Target, the PhnB protein from Microbacteriaceae: MSISLNPYLNFHGTASDALEFYHSVLGGEIRLMQYDSIPGMMGDPAEAEKIMHGQIDTPDRLTIMAADYPSSMADAPDAAASGHSVCVSGDDADRIRALWEGLSQGAQIREPFETAPWGDTFGMLADRFGVPWMFSLAPQAGADSPS

Starting binder, a 126-residue nanobody: QVQLVESGGGLVQAGGSLRLSCAVSGRDDNIVPMGWFRQAPGKEREFVATIFVYQDYALYADSVKGRFTISRDTAKNMVFLQMNSLKIEDTALYYCAVFALPETKTYSLNSAYAYWGQGTQVTVSS

Computed backbone of the complex, before any changes:
Amino acid sequence: MSISLNPYLNFHGTASDALEFYHSVLGGEIRLMQYDSIPGMMGDPAEAEKIMHGQIDTPDRLTIMAADYPSSMADAPDAAASGHSVCVSGDDADRIRALWEGLSQGAQIREPFETAPWGDTFGMLADRFGVPWMFSLAPQAGADSPS
Amino acid sequence: QVQLVESGGGLVQAGGSLRLSCAVSGRDDNIVPMGWFRQAPGKEREFVATIFVYQDYALYADSVKGRFTISRDTAKNMVFLQMNSLKIEDTALYYCAVFALPETKTYSLNSAYAYWGQGTQVTVSS
């Protein structure tokens, strides 16, 4: 038995697009289950094609889960409106910079991902779906001002 | 390896109530929705109600909305269906089912791997 912790991102019809975008950046395995995977649960075709649950699992144990609310929950807050950010942190510079660069495509950059004089690297963005992300890279050996 | 055992069916007069139980044994970490389905003689199996592992809402077929309530007891790994105001047309074999993400990597959006119970009979008499 183990435990895990991962974001669960709720959308209003764009969960498939979001998960496919995140998969293109994160890699790994993507699995999607539409509402129409359950026979007869949804009568409206537009509801049936929404994502009841999806997730990405990577070999480096990054997991993102997501779903679309049914139309009966149109007022529920989605991931862009939640007030929470997904934070990526660690010391793997190549991997973290690649994730930042990938998620930056179509994003609103809120804080550029830049190394401070003391060696920490930090950035913030809202991705193309409005989901807020924060990135933190620990100081690297020999890290100094960009030259 | 997941097994489902339904109980609580029986004969009841119209207007009455029954509570169905489904004991879920075994383990599959990919299970997401859990629900109840029914099949009347000569008809195809139809959706009744579902509840989700990761959400705090339930979905119901229009024919049972307001009369049936699905719930779960996570500690006992059980799913329940409270059936009130029963009608003759509710007579059917009631199945518990759970649905899982497929084990294999796929971009198929309609894939689900299902586990079904053997069913419990509900008969509503006038």

The site spanned strands bearing the target's Y8, E29 to Q34, M52, H53 and M65, along with a greasy loop containing I38 and M41. The nanobody's CDR1 sat by H53 and I38, CDR2 reached Y8, Y35 and M41, and CDR3 ran along the E29 to Q34 strand. Numbering is sequential along each chain and follows no antibody scheme. All structures and outcomes here come from computer prediction, so real binding may differ.

## Trial 1: V32S

The binder with V32S was predicted to be a far weaker hit than the starting design, the initial lead. In CDR1, V32 had rested against the target's H53. With serine, the complex could not be modelled reliably, so the cause is uncertain, but a small polar side chain probably offers too little surface to cover that ring.

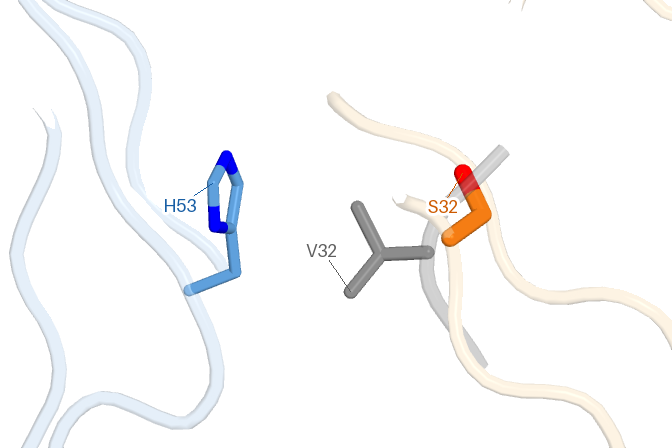
V32S beside the target's H53, with the old side chain in gray, the new one in orange and target residues in blue. Each close-up shows one of several predicted models, with close polar atoms joined by dashes; the text follows the consensus of the predictions, so the two can differ.

## Trial 2: Y54D

In the Y54D variant, the modelled bond with the target was much weaker than in the current lead. This CDR2 tyrosine had lain against the target's Y8, H53 and M65. No dependable pose emerged for aspartate, though a short, charged side chain would plausibly be a poor substitute for a broad ring among aromatic and greasy neighbours.

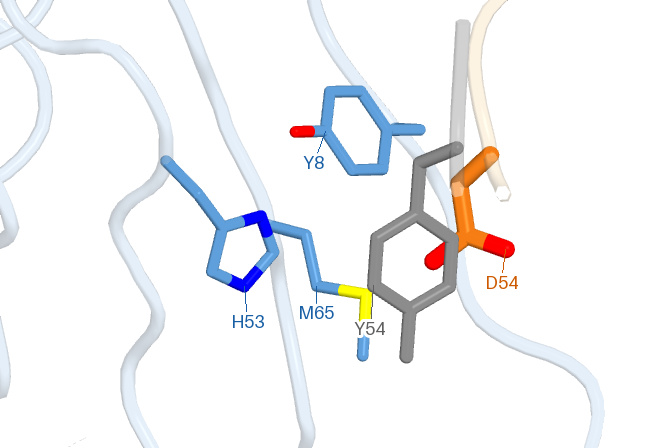
Y54D with the target's Y8, H53 and M65.

## Trial 3: K105G/S108V

Next came K105G/S108V in CDR3, which was predicted to enhance binding and became the current lead. K105 had leaned on the target's E29, whereas glycine only grazed I30, and the binder's T104 took up the E29 contact. Valine, like the serine before it, just brushed the target's L32. Glycine may ease a turn and valine favors extended backbones, but neither mutation can be credited alone.

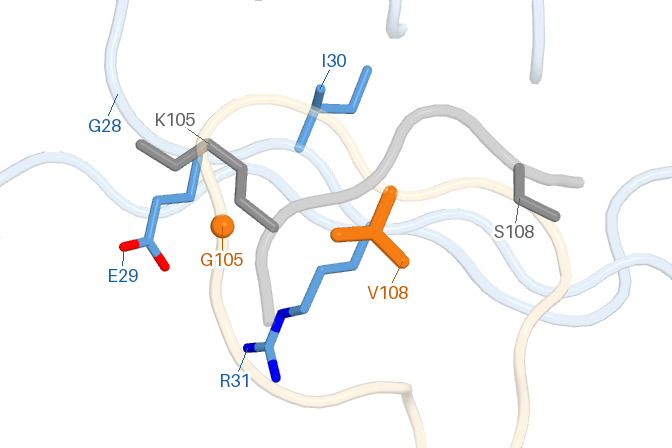
K105G/S108V along the target's G28, E29, I30 and R31.

## Trial 4: G105E

G105E gave a predicted hit comparable to the current lead, which stayed in place. Glutamate skimmed the target's E29 as well as I30, and the binder's V108 gained contact with the target's R31. An acid was tolerated beside E29, suggesting that this side chain lay at the fringe of the interface.

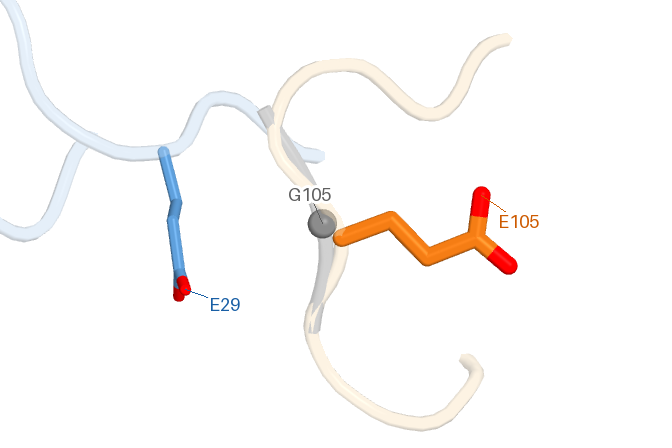
G105E near the target's E29.

## Trial 5: N30Q/G105D

With N30Q/G105D, the computed association was weaker than in the current lead. In CDR1, N30 had hydrogen-bonded to the target's R31, but the longer glutamine only brushed the target's R31 and Q55. D105 made glancing contact with E29 on the target. The lost hydrogen bond could explain the decline, although the aspartate may have contributed.

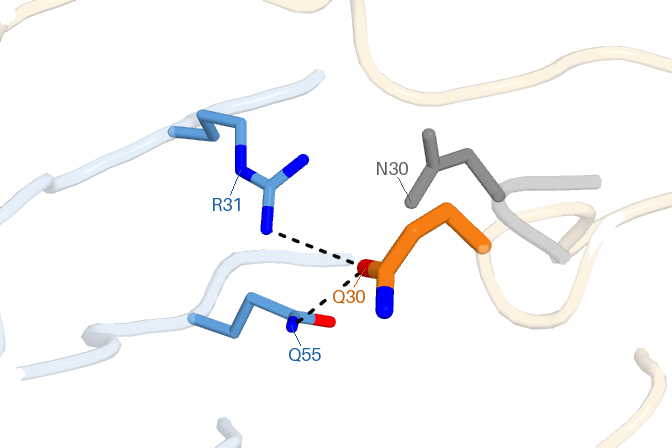
N30Q with the target's R31 and Q55.

## Trial 6: L59M/G105R

For L59M/G105R, the prediction was reduced binding. The CDR2 leucine had touched the target's Y35 and M41. Methionine kept M41 but traded Y35 for M42, while the binder's F52 gained contact with M41. R105 only skimmed the target's E29 and I30, despite its charge complementing E29. A branched leucine may fit beside Y35 better, but the two effects could not be separated.

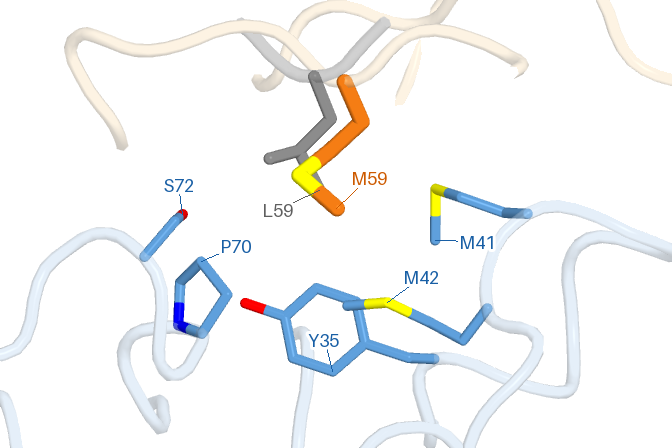
L59M among the target's Y35, M41, M42 and P70.

## Trial 7: V32I/A112L

The binder carrying V32I/A112L was a stronger predicted hit and took over as the current lead. I32 kept valine's contact with the target's H53. In CDR3, A112 had made no consistent contact, whereas leucine reached the target's M33, S37 and I38. Covering that largely nonpolar patch is an appealing explanation, though isoleucine may also have helped.

Elsewhere, the binder's L59 gained the target's M42 and V108 gained R31, while P33 lost M33 and T104 lost E29. The binder's N30 also gave up its hydrogen bond to R31, so that bond was dispensable here.

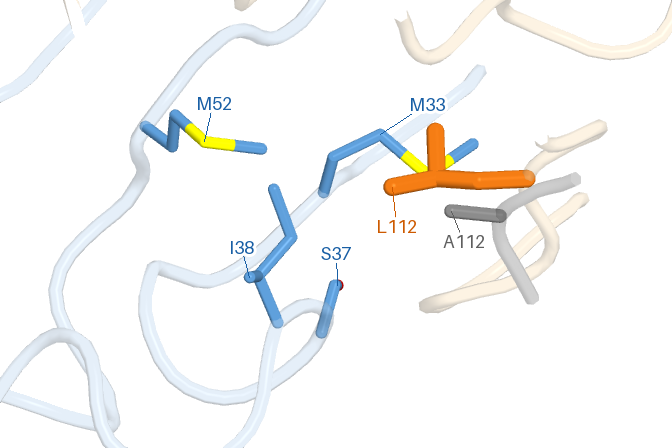
A112L with the target's M33, S37, I38 and M52.

## Trial 8: F52V/L112K

In the F52V/L112K variant, the predicted interaction was far weaker than in the current lead. The CDR2 phenylalanine had spanned the target's Y35 and M52, but valine reached only M52. Lysine held none of L112's contacts, and the binder's N110 lost its hydrogen bond to the backbone of the target's Q34. Both mutations withdrew nonpolar contact, so either could have been costly.

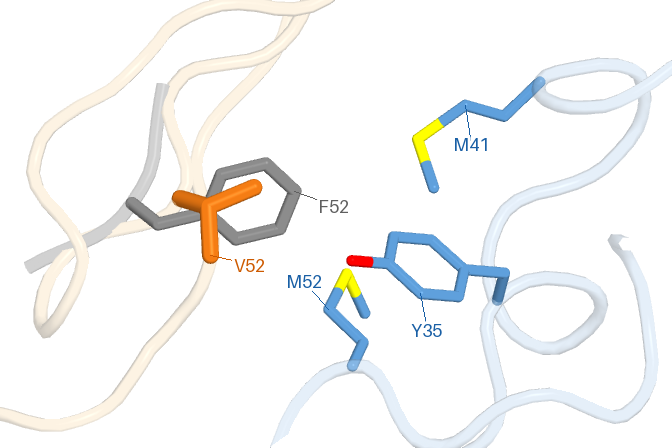
F52V with the target's Y35, M41 and M52.

## Trial 9: F99I

F99I, in CDR3, was predicted to reduce binding sharply. Isoleucine kept phenylalanine's contact with the target's I38 and added M33, which does not explain the drop. Other contacts shifted, however: the binder's P33 lost I38, Y54 lost H53, and framework residue F47 moved from the target's G40 to I38. The ring may have been holding the surrounding interface in position.

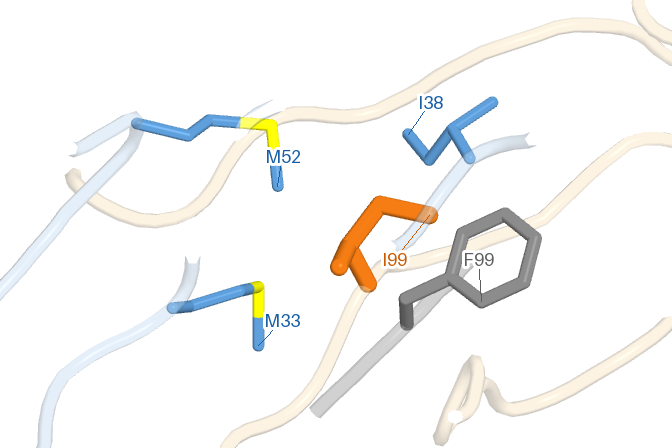
F99I with the target's M33, I38 and M52.

## Trial 10: L109D

L109D made for a far weaker modelled hit than the current lead. This CDR3 leucine had nestled against the target's L32 and Q34, while aspartate hardly reached L32. Nearby, the binder's T106 lost its backbone hydrogen bond with the target's I30, and Y107 lost its hold on E20. A charge facing the greasy L32 probably unsettled this stretch of the loop.

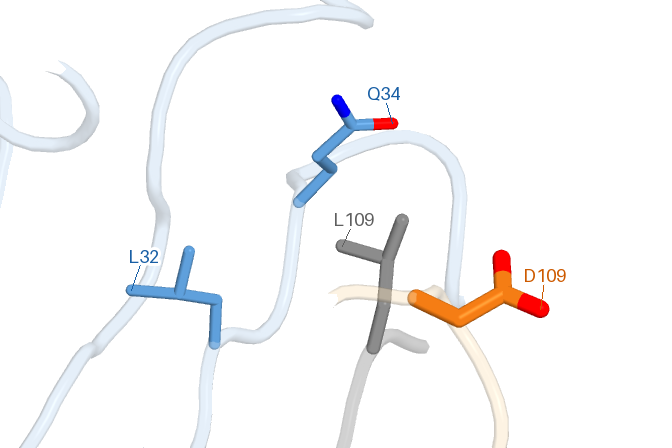
L109D beside the target's L32 and Q34.

## Trial 11: P33V

With P33V, the computed bond with the target was stronger, and this variant became the current lead. In CDR1, valine touched the target's I38 and M52 just as proline had, so the contacts do not account for the gain. Its branched shape may fill the space better, or removing the proline ring may let the backbone relax.

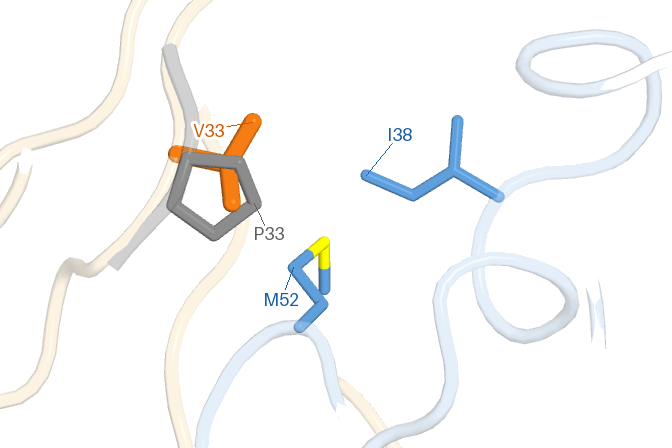
P33V with the target's I38 and M52.

## Trial 12: Y54L/Y107W

The predicted effect of Y54L/Y107W was a large loss of binding. L54 kept the target's Y8 but let go of H53 and M65. In CDR3, tryptophan retained Y107's contacts with the target's E20 and I30 and added H23, but lost the hydrogen bond to E20. Either mutation could be responsible, though together with Y54D this hinted that position 54 needs a broad ring.

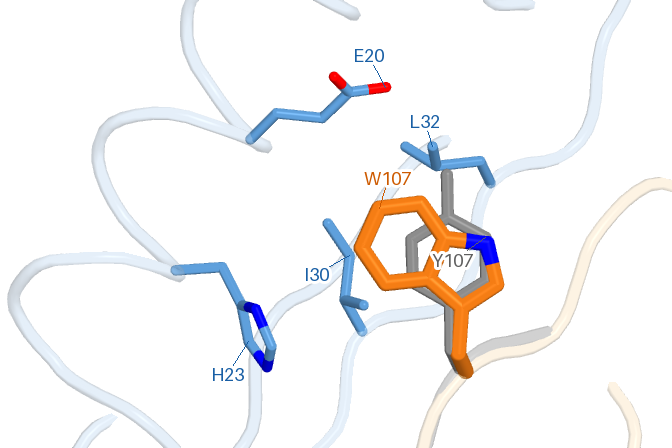
Y107W with the target's E20, H23, I30 and L32.

## Trial 13: L59Y/L112Y

The L59Y/L112Y binder was predicted to be a much weaker hit than the current lead. Y59 kept the target's M41 and M42 but lost Y35, and Y112 kept M33 but lost S37 and I38. Hydrogen bonds from the binder's Y57 to Y35 and from N110 to S37 also disappeared. One or both rings may have been too bulky for spaces that suited leucine.

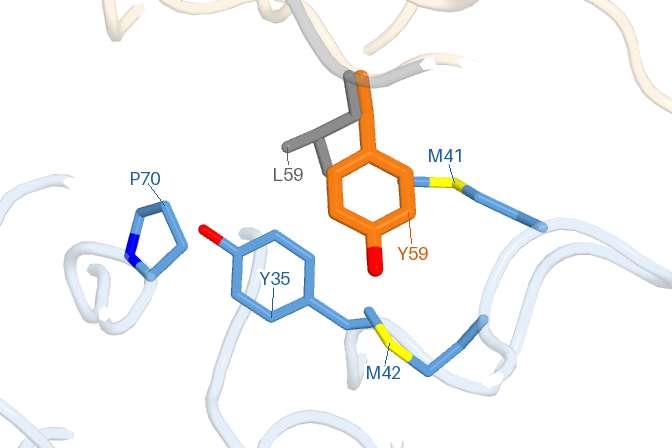
L59Y among the target's Y35, M41, M42 and P70.

## Trial 14: P102W/L109V

In the P102W/L109V variant, the modelled bond was about as strong as in the current lead, which was retained. In CDR3, P102 had touched the target's M33 and made a backbone hydrogen bond to R31, whereas tryptophan only grazed R31. V109 had just a light touch on the target's L32. New contacts from the binder's T104 to R31 and Y107 to L32 may have compensated. Since valine was tolerated here, aspartate's earlier cost may have owed more to charge than to size.

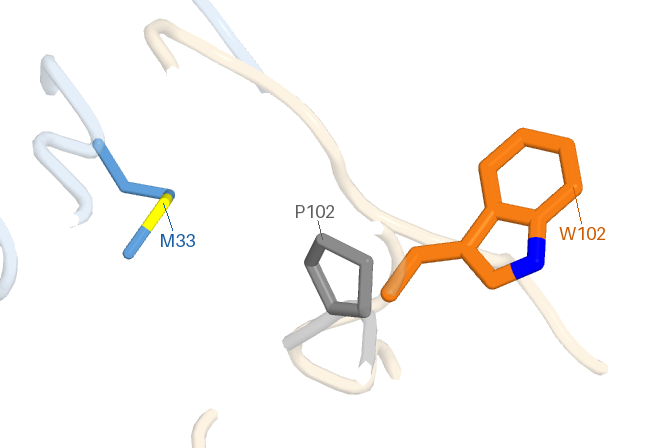
P102W near the target's M33.

## Trial 15: L59P/Y107N

L59P/Y107N was expected from the model to reduce binding. Proline kept only M41 of leucine's target partners. N107 still touched the target's I30 and hydrogen-bonded to its backbone, but no longer reached E20. In CDR2, the binder's Q55 and Y57 lost their hydrogen bonds to the target's N10 and Y35, with Q55 switching to the backbone of M52. Both replacements had less reach, and either might explain the decline.

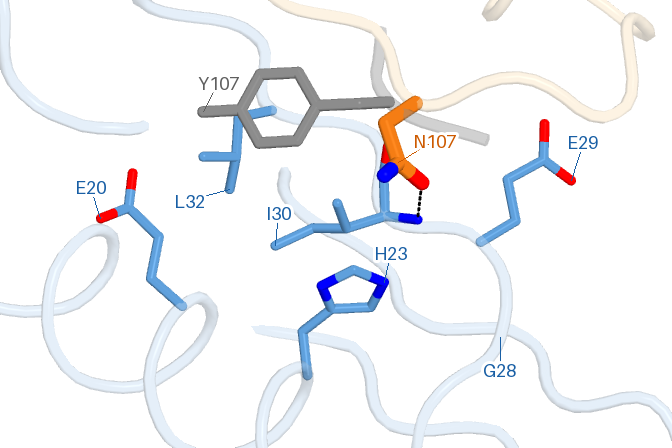
Y107N with the target's E20, H23, I30 and L32.

## Trial 16: F52Y/G105L

F52Y/G105L produced a far weaker predicted hit than the current lead. F52 had sat among the target's Y35, M41 and M52. Tyrosine instead lay against Y8 and H53, hydrogen-bonding to both and to the backbone of M52. L105 only brushed the target's E29. The hydroxyl may have drawn the ring out of its nonpolar pocket, although a cost from leucine cannot be excluded.

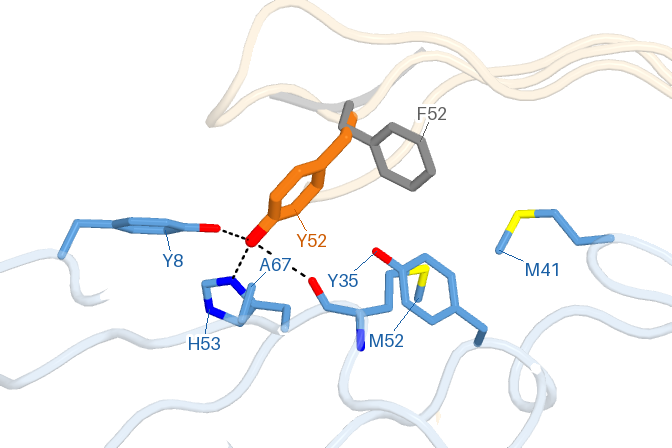
F52Y with the target's Y8, Y35, M41, M52 and H53.

## Trial 17: I32S/N110L

With I32S/N110L, the computed interaction was much weaker than in the current lead. S32 still touched the target's H53. In CDR3, N110 had hydrogen-bonded to the target's Q34 and S37, and leucine lost those bonds, touching R31 instead while keeping the backbone pairing with L32. Losing this polar network was probably costly, but serine at 32 had already fared badly alone and might account for the drop.

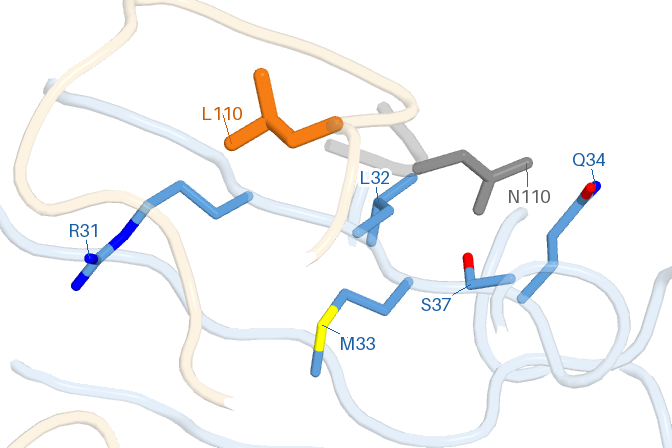
N110L along the target's R31, L32, M33, Q34 and S37.

## What the predictions favor

The best design overall came from trial 11 and carried V32I/P33V/K105G/S108V/A112L. It was predicted to bind far better than the start, with a confidently modelled interface.

Final sequence: QVQLVESGGGLVQAGGSLRLSCAVSGRDDNIIVMGWFRQAPGKEREFVATIFVYQDYALYADSVKGRFTISRDTAKNMVFLQMNSLKIEDTALYYCAVFALPETGTYVLNSLYAYWGQGTQVTVSS

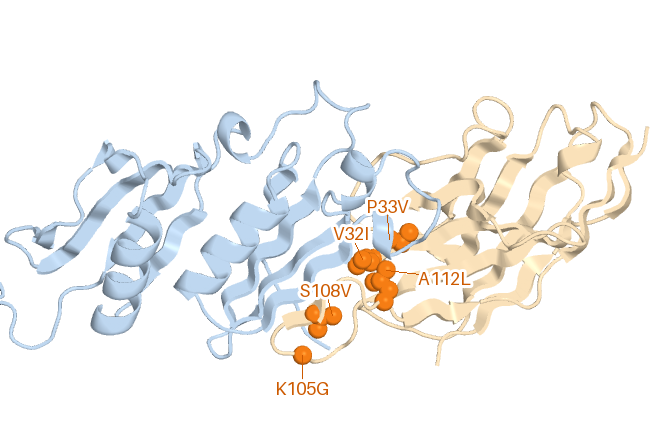
The final complex, with the target in pale blue, the binder in pale orange and side chains that differ from the start as orange spheres.

The predictions favor well-fitted nonpolar side chains around the target's M33, I38, M41 and M52. On the binder, that means valine at 33, phenylalanine at 99 and, on evidence from paired mutations, phenylalanine at 52 and leucine at 59 and 112. Framework residues F37 and F47 add to this surface. Beside the target's H53, the models prefer valine or isoleucine at binder position 32 and tyrosine at 54.

They also favor a CDR3 that lies along the target's exposed strand, with T106, V108 and N110 pairing with the backbone of the target's I30 and L32. Polar groups belong where they have partners, as with the binder's Y107 at E20, N110 at Q34 and S37, Q55 at N10 and Y57 at Y35, though none was tested alone. Position 109 appears to need a nonpolar side chain, while 105 accepts glycine or glutamate.

The mutations to avoid, by these predictions, are serine at 32, aspartate at 54 or 109, and isoleucine at 99. Extra bulk or polarity at 52, 59 and 112 also looks risky, and new contacts are no guarantee of better predicted binding when they displace existing ones.